The target was a NIF system FeS cluster assembly NifU N-terminal domain-containing protein from the Patescibacteria group.

Target sequence: MRGFYGEVILDHYRFPRNRGKIARADFHAEEENDFCGDMVEVSGIVKKGKIKEIKFRGKGCVISQAAASLLTCYAAKKSAAQIKKMGAEDMQKLLGINLSLTRLKCAELSLVTLKKALALKK

Starting nanobody, numbered sequentially: QVKLEESGGGLVQAGGSLRLSCAASERTLSKYNMAWFRQAPGAEREFVAVISKIADIPYYADSVKGRFTISRDNAKVTVYLQMNNLKREDTAVYFCAVSSSYGGIRSESKYTYWGQGTQVTVSS

A model of the two together, with the target as the first chain:
Amino acid sequence: MRGFYGEVILDHYRFPRNRGKIARADFHAEEENDFCGDMVEVSGIVKKGKIKEIKFRGKGCVISQAAASLLTCYAAKKSAAQIKKMGAEDMQKLLGINLSLTRLKCAELSLVTLKKALALKK
Amino acid sequence: QVKLEESGGGLVQAGGSLRLSCAASERTLSKYNMAWFRQAPGAEREFVAVISKIADIPYYADSVKGRFTISRDNAKVTVYLQMNNLKREDTAVYFCAVSSSYGGIRSESKYTYWGQGTQVTVSS
């Protein structure tokens, strides 16, 4: 089971979806995780109250970067309200594994960044 | 409780293409991972492709990457496998399967409901 979960996570780490930055973004933020030393930047466009386009950049551990890739896939066509309701459990579902408390902070980095970006929109 | 019916199998020459379909009885396909597995004569059943319930992200076995494309039409309650540049080694019975699991979506053991299979034969 762990090896199969590792392939999905490794796939998103090695071949991230939505990697990049949006030049004239409606929302943008950046965060760093002191535990992992990881960094995630999120930028995107909102249309009609929903995320139309979203991209991320970053560096760090496999979990934080794979989570960012999966989150940006998931977040497309979602509203800010839908994202605000997400928590650690949702990030574990996206990754398809249960994580220790410490690893959970790595997994949440992209979600925290996206929530910050949406709260600061404009 | 989910009934699955595969179609579109047949005989095709090497280098050719075939499109498999899997119709499901369940109206809310988006709640499921939908996968294709295949079994060659005398071999264990192996993973081919899955379209994840997480944002319809597709994943493929290495042996079919770049040649096969999985997709689904939630309105028609159908998943498709487009198979291009077929090789003799692709000859197998292809099975459609569904899983509600969040993890292990490439693992046969996570799949609860299976179709009867459709034969694909690639001739040289």

All structures here were predicted, and every binding outcome was computed from their interfaces rather than measured.

## Step 1: Positions 55, 103 and 106

Mutating the nanobody's Ala55 to Gly, Gly103 to Asn and Arg106 to Tyr made predicted affinity much lower than for the starting design, which remained the reference. No reliable pose emerged. Ala55 in CDR2 had touched the target's Cys73, and Arg106 in CDR3 had formed a salt bridge with its Glu7, which neutral tyrosine cannot do.

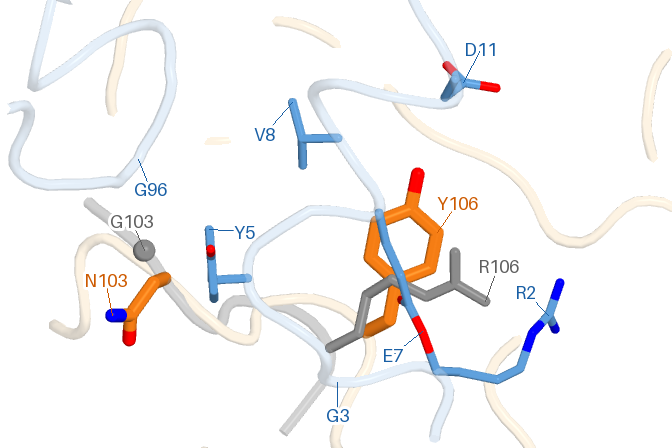
Arg106 to Tyr and Gly103 to Asn near the target's Glu7, Asp11 and Gly96, with old side chains gray, new ones orange and target residues blue. Throughout, dashed lines are the polar contacts of just the one model drawn; the text follows the consensus of the predictions, so the two can differ.

## Step 2: Positions 56, 57, 104 and 105

Asp56 to Gly, Ile57 to Leu, Gly104 to Ser and Ile105 to Gly were together predicted to be very harmful. The complex could not be modelled confidently. Only Ile57 had made steady contacts, against the target's His12 and Cys73. Leucine's different branching may have fitted poorly, or the new glycines may have loosened the loops.

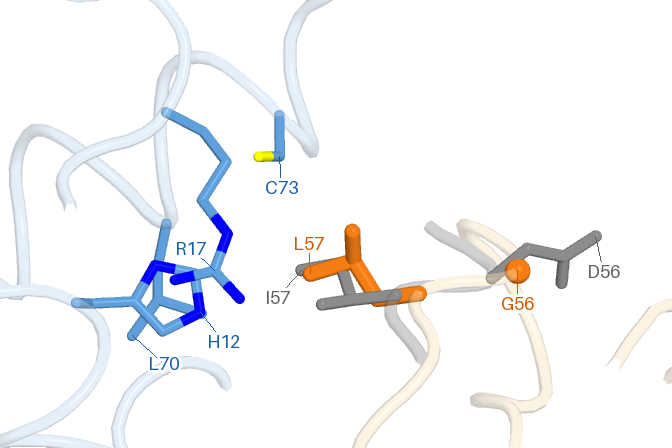
Ile57 to Leu and Asp56 to Gly, overlaid on the reference pose near the target's His12 and Cys73.

## Step 3: Positions 102, 103, 109 and 110

The calculation strongly disfavored Tyr102 to Phe, Gly103 to Asp, Ser109 to Gly and Lys110 to Pro. Tyr102 had rested against the target's Lys93, and Gly103 had grazed its Gly96. Phenylalanine keeps the ring, so altered CDR3 shape was a plausible cause, though there was no dependable pose to check.

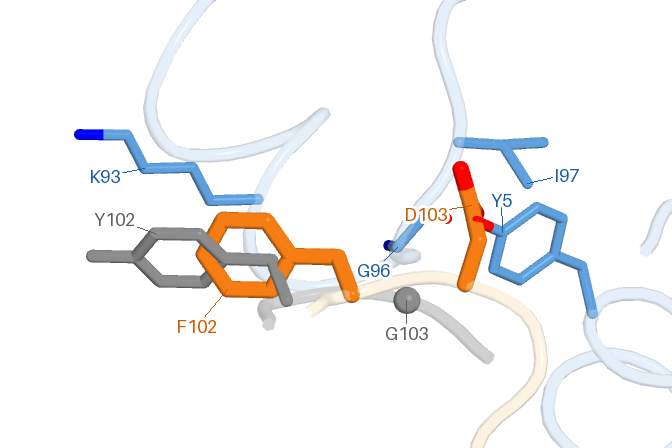
Tyr102 to Phe and Gly103 to Asp, overlaid on the reference pose near the target's Lys93 and Gly96.

## Step 4: Positions 59 and 105 to 107

Tyr59 to Leu, Ile105 to Leu, Arg106 to Lys and Ser107 to Met were expected to reduce affinity sharply. The pose became uncertain. Tyr59 in CDR2 had lain against the target's Val8 and His12, hydrogen bonding to the histidine. Leucine lacks both ring and hydroxyl, while lysine at least preserved the charge at 106.

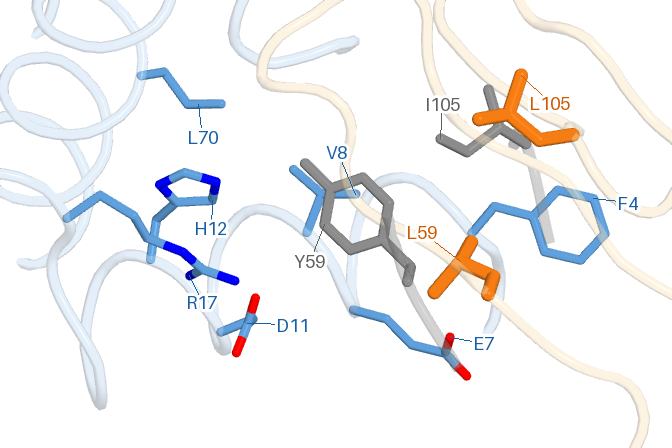
Tyr59 to Leu and Ile105 to Leu near the target's Val8, Asp11 and His12.

## Step 5: Positions 58, 59 and 107

With Pro58 to Val, Tyr59 to Ala and Ser107 to Asn, predicted affinity was far lower. No convincing complex formed. Pro58 had only brushed the target's Arg17 and Ser107 had no steady partner, making the lost tyrosine the likeliest cause.

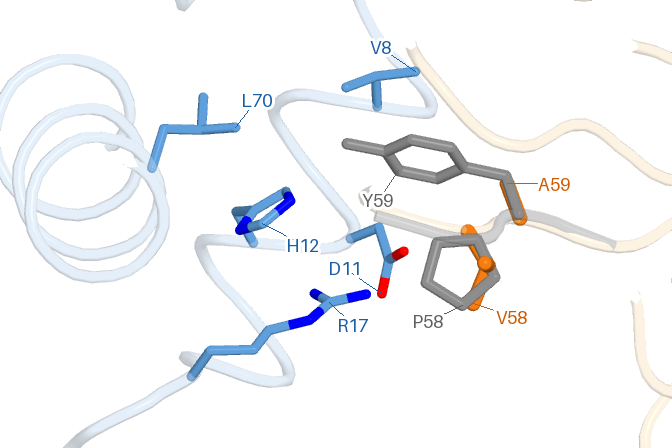
Tyr59 to Ala and Pro58 to Val, overlaid on the reference pose near the target's Val8, His12 and Arg17.

## Step 6: Positions 59, 102 and 106

Combining Tyr59 to Asn, Tyr102 to Phe and Arg106 to Gly was predicted to be very harmful. Again the placement was unreliable. Asparagine can hydrogen bond but probably lacked the reach to the target's His12, and glycine left no side chain to meet its Glu7.

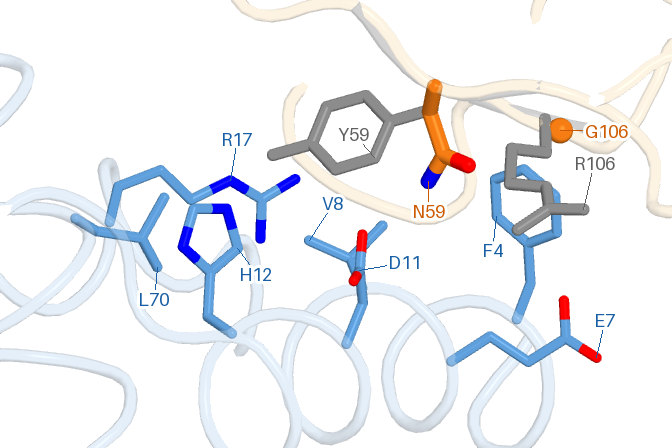
Tyr59 to Asn and Arg106 to Gly, overlaid on the reference pose near the target's Glu7, Val8 and His12.

## Step 7: Positions 52, 103 and 107

Ser52 to Arg, Gly103 to Asn and Ser107 to Arg gave higher predicted affinity, and this variant became the reference. Ser52 had made no steady contact, whereas Arg52 lay against the target's Val8 and hydrogen bonded to the backbone of its Lys93 and Leu94. Arginine's long arm and hydrogen bond donors suit exposed carbonyls near a helix end.

Asn103 settled against the target's Gly96, while Arg107 found no steady partner. Ile54 added contacts with the target's Tyr74 and Lys93, and Ala55 shifted from its Cys73 to Tyr74. Arg52 looked the likeliest contributor, but was not tested alone.

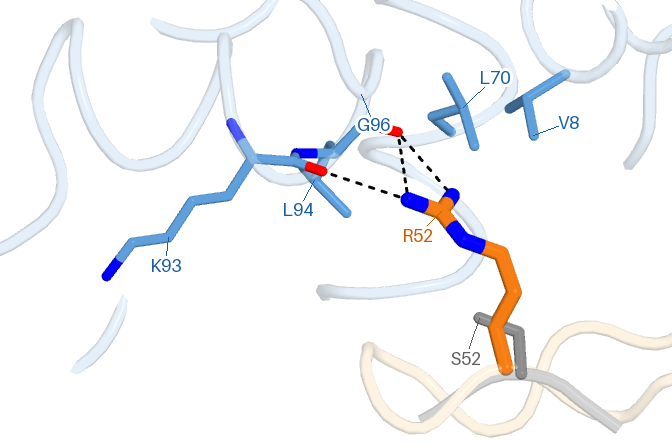
Ser52 to Arg near the target's Val8, Lys93 and Leu94.

## Step 8: Positions 28, 53 and 55

Thr28 to Ser, Lys53 to Trp and Ala55 to Gly were strongly disfavored by the calculation. Positions 28 and 53 had no steady contacts before or after. Without its methyl group, residue 55 only skimmed the target's Cys73 and Tyr74. Ile57 also lost the target's His12, and Asn103 its Gly96, suggesting a wider shift.

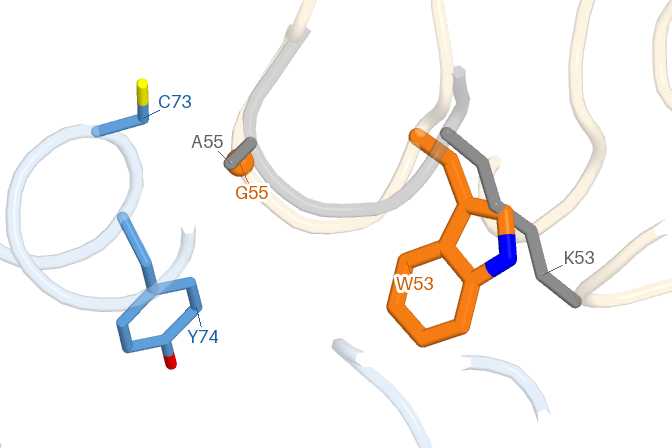
Ala55 to Gly and Lys53 to Trp, with the target's Cys73 and Tyr74.

## Step 9: Positions 52, 54 and 105

Changing Arg52, Ile54 and Ile105 each to Leu was expected to reduce affinity. Leu52 still touched the target's Val8 but could not supply arginine's hydrogen bonds. Leu54 lost the target's Tyr74, and Leu105 loosened its contact with Val8. Tyr59 traded the target's His12 for Asp11, and Tyr102 moved from its Lys93 to Val8 and Leu95. Hydrophobicity alone apparently did not suffice.

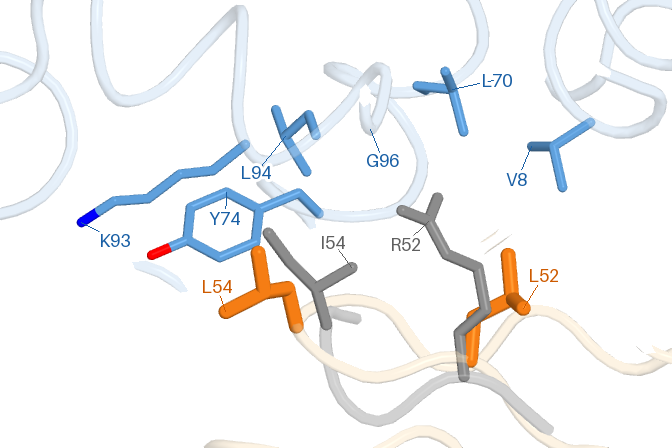
Ile54 to Leu and Arg52 to Leu near the target's Val8, Tyr74, Lys93 and Leu94.

## Step 10: Positions 54, 102 and 105

Predicted affinity was much lower after Ile54 to Trp, Tyr102 to Gln and Ile105 to Asn. No trustworthy pose remained. Tryptophan may have been too bulky for the patch formed by the target's Tyr74, Lys93 and Leu94, and polar asparagine was a poor chemical match for its Val8.

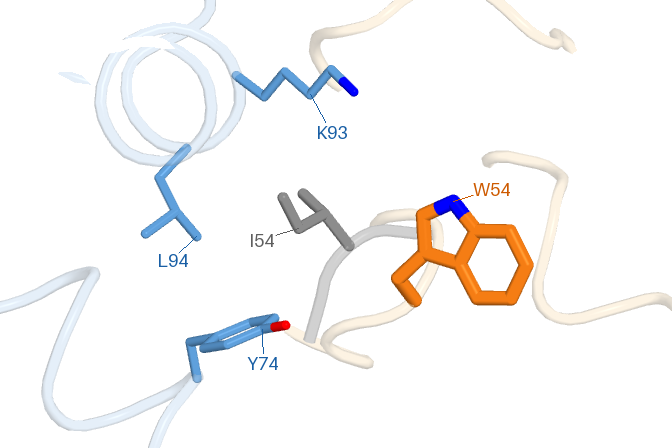
Ile54 to Trp, overlaid on the reference pose near the target's Tyr74, Lys93 and Leu94.

## Step 11: Positions 55, 57 and 105

Ala55 to Tyr, Ile57 to Tyr and Ile105 to Trp were predicted to be severely harmful. The smaller originals had already reached the target, at Tyr74, at His12 and Cys73, and at Val8, respectively. The rings may have crowded these sites, although the pose was too uncertain to tell.

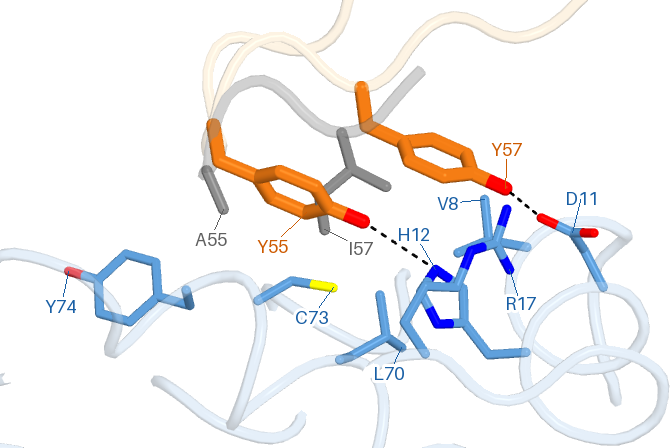
Ile57 to Tyr and Ala55 to Tyr near the target's His12, Cys73 and Tyr74.

## Step 12: Positions 55, 102 and 106

The calculation favored Ala55 to Gly, Tyr102 to Pro and Arg106 to Tyr, and all were carried forward. Tyr106 kept arginine's packing and backbone hydrogen bond with the target's Glu7 and added a hydrogen bond to its Asp11. Arg107 now formed a salt bridge with Glu7, and Asn103 bonded to that residue backbone to backbone. Pro102 lay against the target's Gly96, where tyrosine had met its Lys93, and may have stiffened CDR3.

Gly55 only grazed the target's Tyr74, while Ile57 lost its contact with His12 and Tyr59 its contact with Val8. Gly55 and Tyr106 had both appeared in step 1, so their value probably depended on context, such as having Arg107 available to pair with the glutamate.

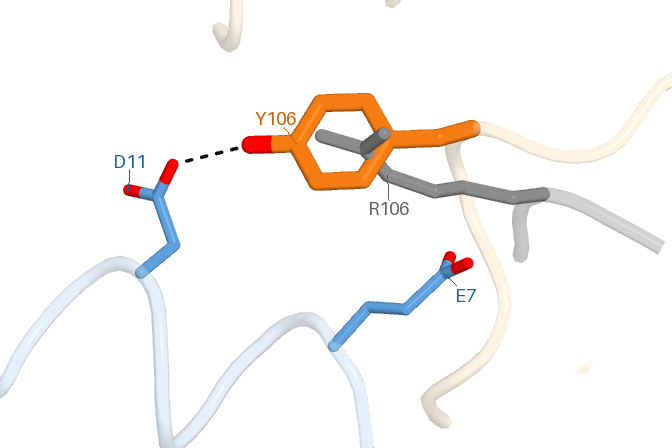
Arg106 to Tyr beside the target's Glu7 and Asp11.

## Step 13: Positions 32, 53, 54 and 100

Tyr32 to Trp, Lys53 to Trp, Ile54 to Phe and Ser100 to Arg were expected to enhance affinity, giving a new reference. Phe54 retained isoleucine's contacts with the target's Tyr74, Lys93 and Leu94 and also reached its Asp90. The flat ring plausibly covered this patch better. The other positions made no steady contacts before or after, though indirect effects could not be excluded.

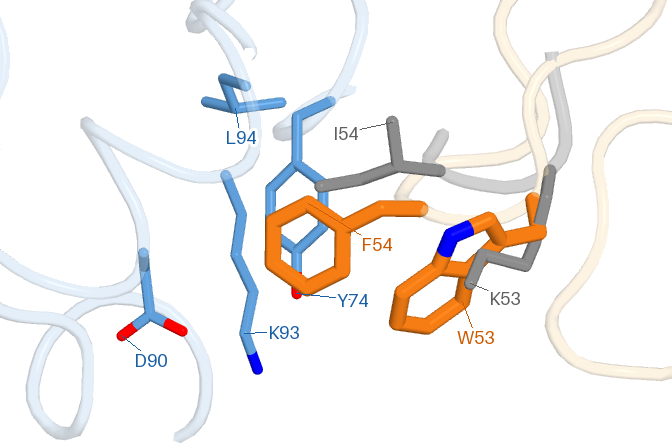
Ile54 to Phe and Lys53 to Trp, with the target's Tyr74, Asp90, Lys93 and Leu94.

## Step 14: Positions 55, 102 and 103

Gly55 to Glu, Pro102 to Asn and Asn103 to Ser left predicted affinity far lower. The model found no credible pose. Pro102 and Asn103 had both rested on the target's Gly96, with Asn103 hydrogen bonding to its backbone. Serine may have been too short, and glutamate put a charge beside the target's Tyr74.

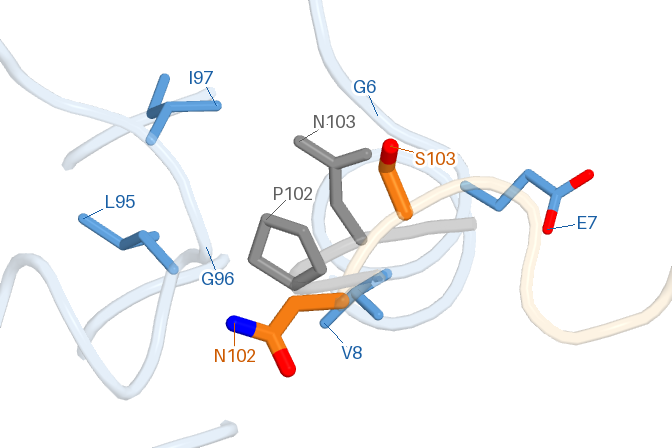
Asn103 to Ser and Pro102 to Asn, overlaid on the reference pose near the target's Glu7 and Gly96.

## Step 15: Positions 55, 59 and 104

Gly55 to Ser, Tyr59 to Trp and Gly104 to Thr were heavily disfavored by the calculation. Ser55 did pack against the target's Tyr74, and Trp59 against its Val8, His12 and Leu70, while Thr104 only brushed its Glu7 and Val8. However, residue 59 now hydrogen bonded to the target's Asp11 instead of His12, Tyr106 lost its bond to Asp11, and Arg52 left Val8. The larger ring may have displaced useful interactions.

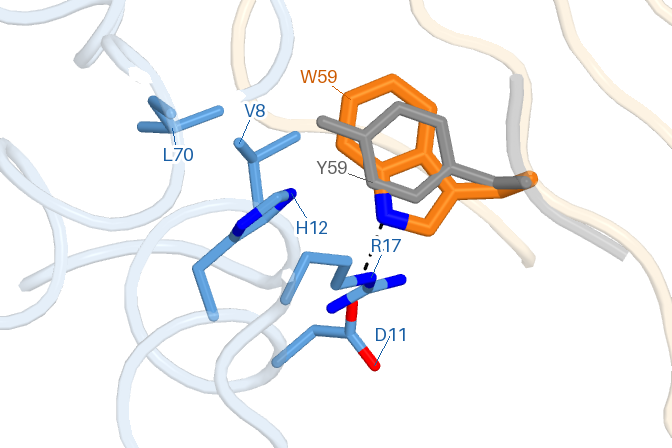
Tyr59 to Trp near the target's Val8, Asp11, His12 and Leu70.

## Step 16: Positions 102, 105 and 106

Pro102 to Gly, Ile105 to Thr and Tyr106 to Val were expected to reduce affinity greatly. No confident placement was found. Glycine probably freed the loop, threonine offered less nonpolar surface to the target's Val8, and valine had no hydroxyl for its Asp11.

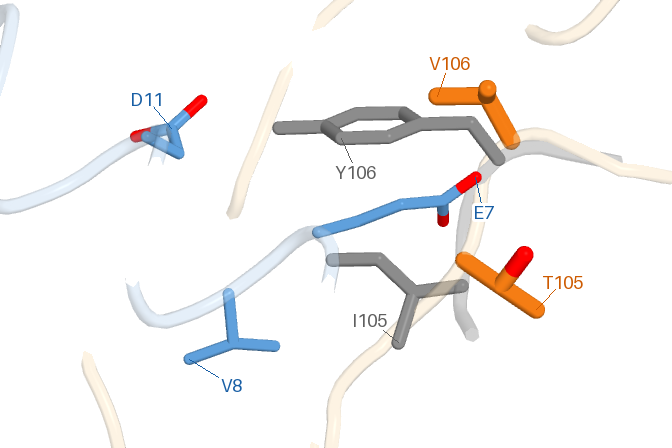
Tyr106 to Val and Ile105 to Thr, overlaid on the reference pose near the target's Glu7, Val8 and Asp11.

## Step 17: Positions 57, 104 and 105

Ile57 to Val, Gly104 to Leu and Ile105 to Asp were predicted to be very harmful. The pose was again unreliable. Valine shortened the side chain touching the target's Cys73, and leucine added bulk near its Glu7. Aspartate probably suited neither that acidic residue nor the target's nonpolar Val8.

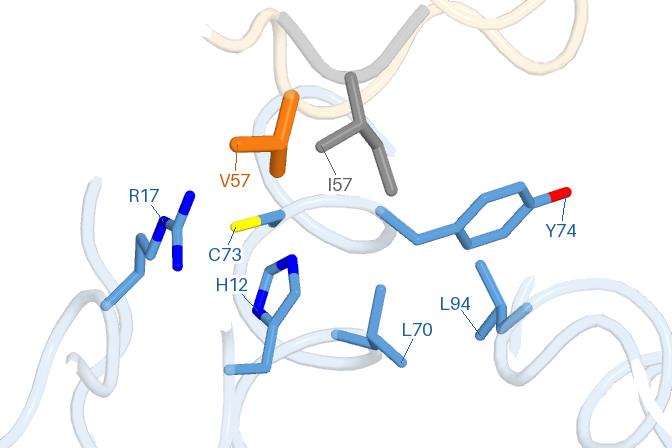
Ile57 to Val, overlaid on the reference pose near the target's His12 and Cys73.

## What the predictions favored

The best design came from step 13 and combined the mutations of steps 7, 12 and 13. Its predicted affinity was much higher than the starting nanobody's, with moderate confidence in the interface.

Final sequence: QVKLEESGGGLVQAGGSLRLSCAASERTLSKWNMAWFRQAPGAEREFVAVIRWFGDIPYYADSVKGRFTISRDNAKVTVYLQMNNLKREDTAVYFCAVSRSPNGIYRESKYTYWGQGTQVTVSS

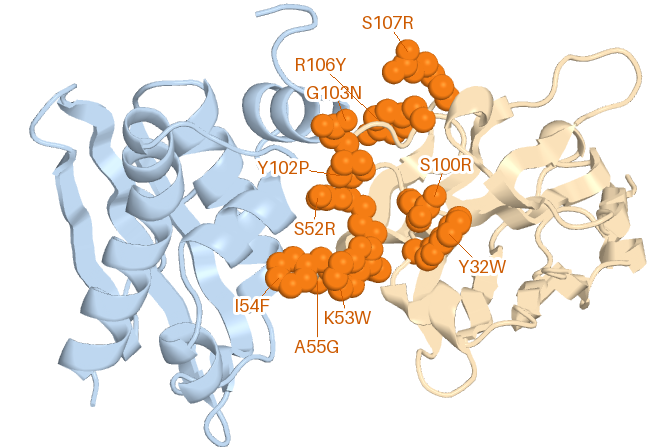
The final complex, with the target pale blue, the nanobody pale orange and side chains that differ from the start as orange spheres.

In CDR2, the predictions favored a long hydrogen bond donor, Arg52, for the backbone of the target's Lys93 and Leu94, and an aromatic Phe54 for the patch around its Tyr74 and Leu94. They retained aliphatic Ile57 against the target's Cys73 and Tyr59 hydrogen bonded to its His12.

In CDR3, they favored rigid Pro102 and polar Asn103 at the target's Gly96, and hydrophobic Ile105 on its Val8. The target's acidic Glu7 and Asp11 were met by the backbone of residues 105 and 106, the Tyr106 hydroxyl and the Arg107 charge.

Because mutations always came in groups, these individual preferences were inferences. The calculation disfavored every variant that replaced Tyr59, Ile57, Ile105 or Gly104, put a side chain larger than alanine at 55, or placed leucine or tryptophan at 54.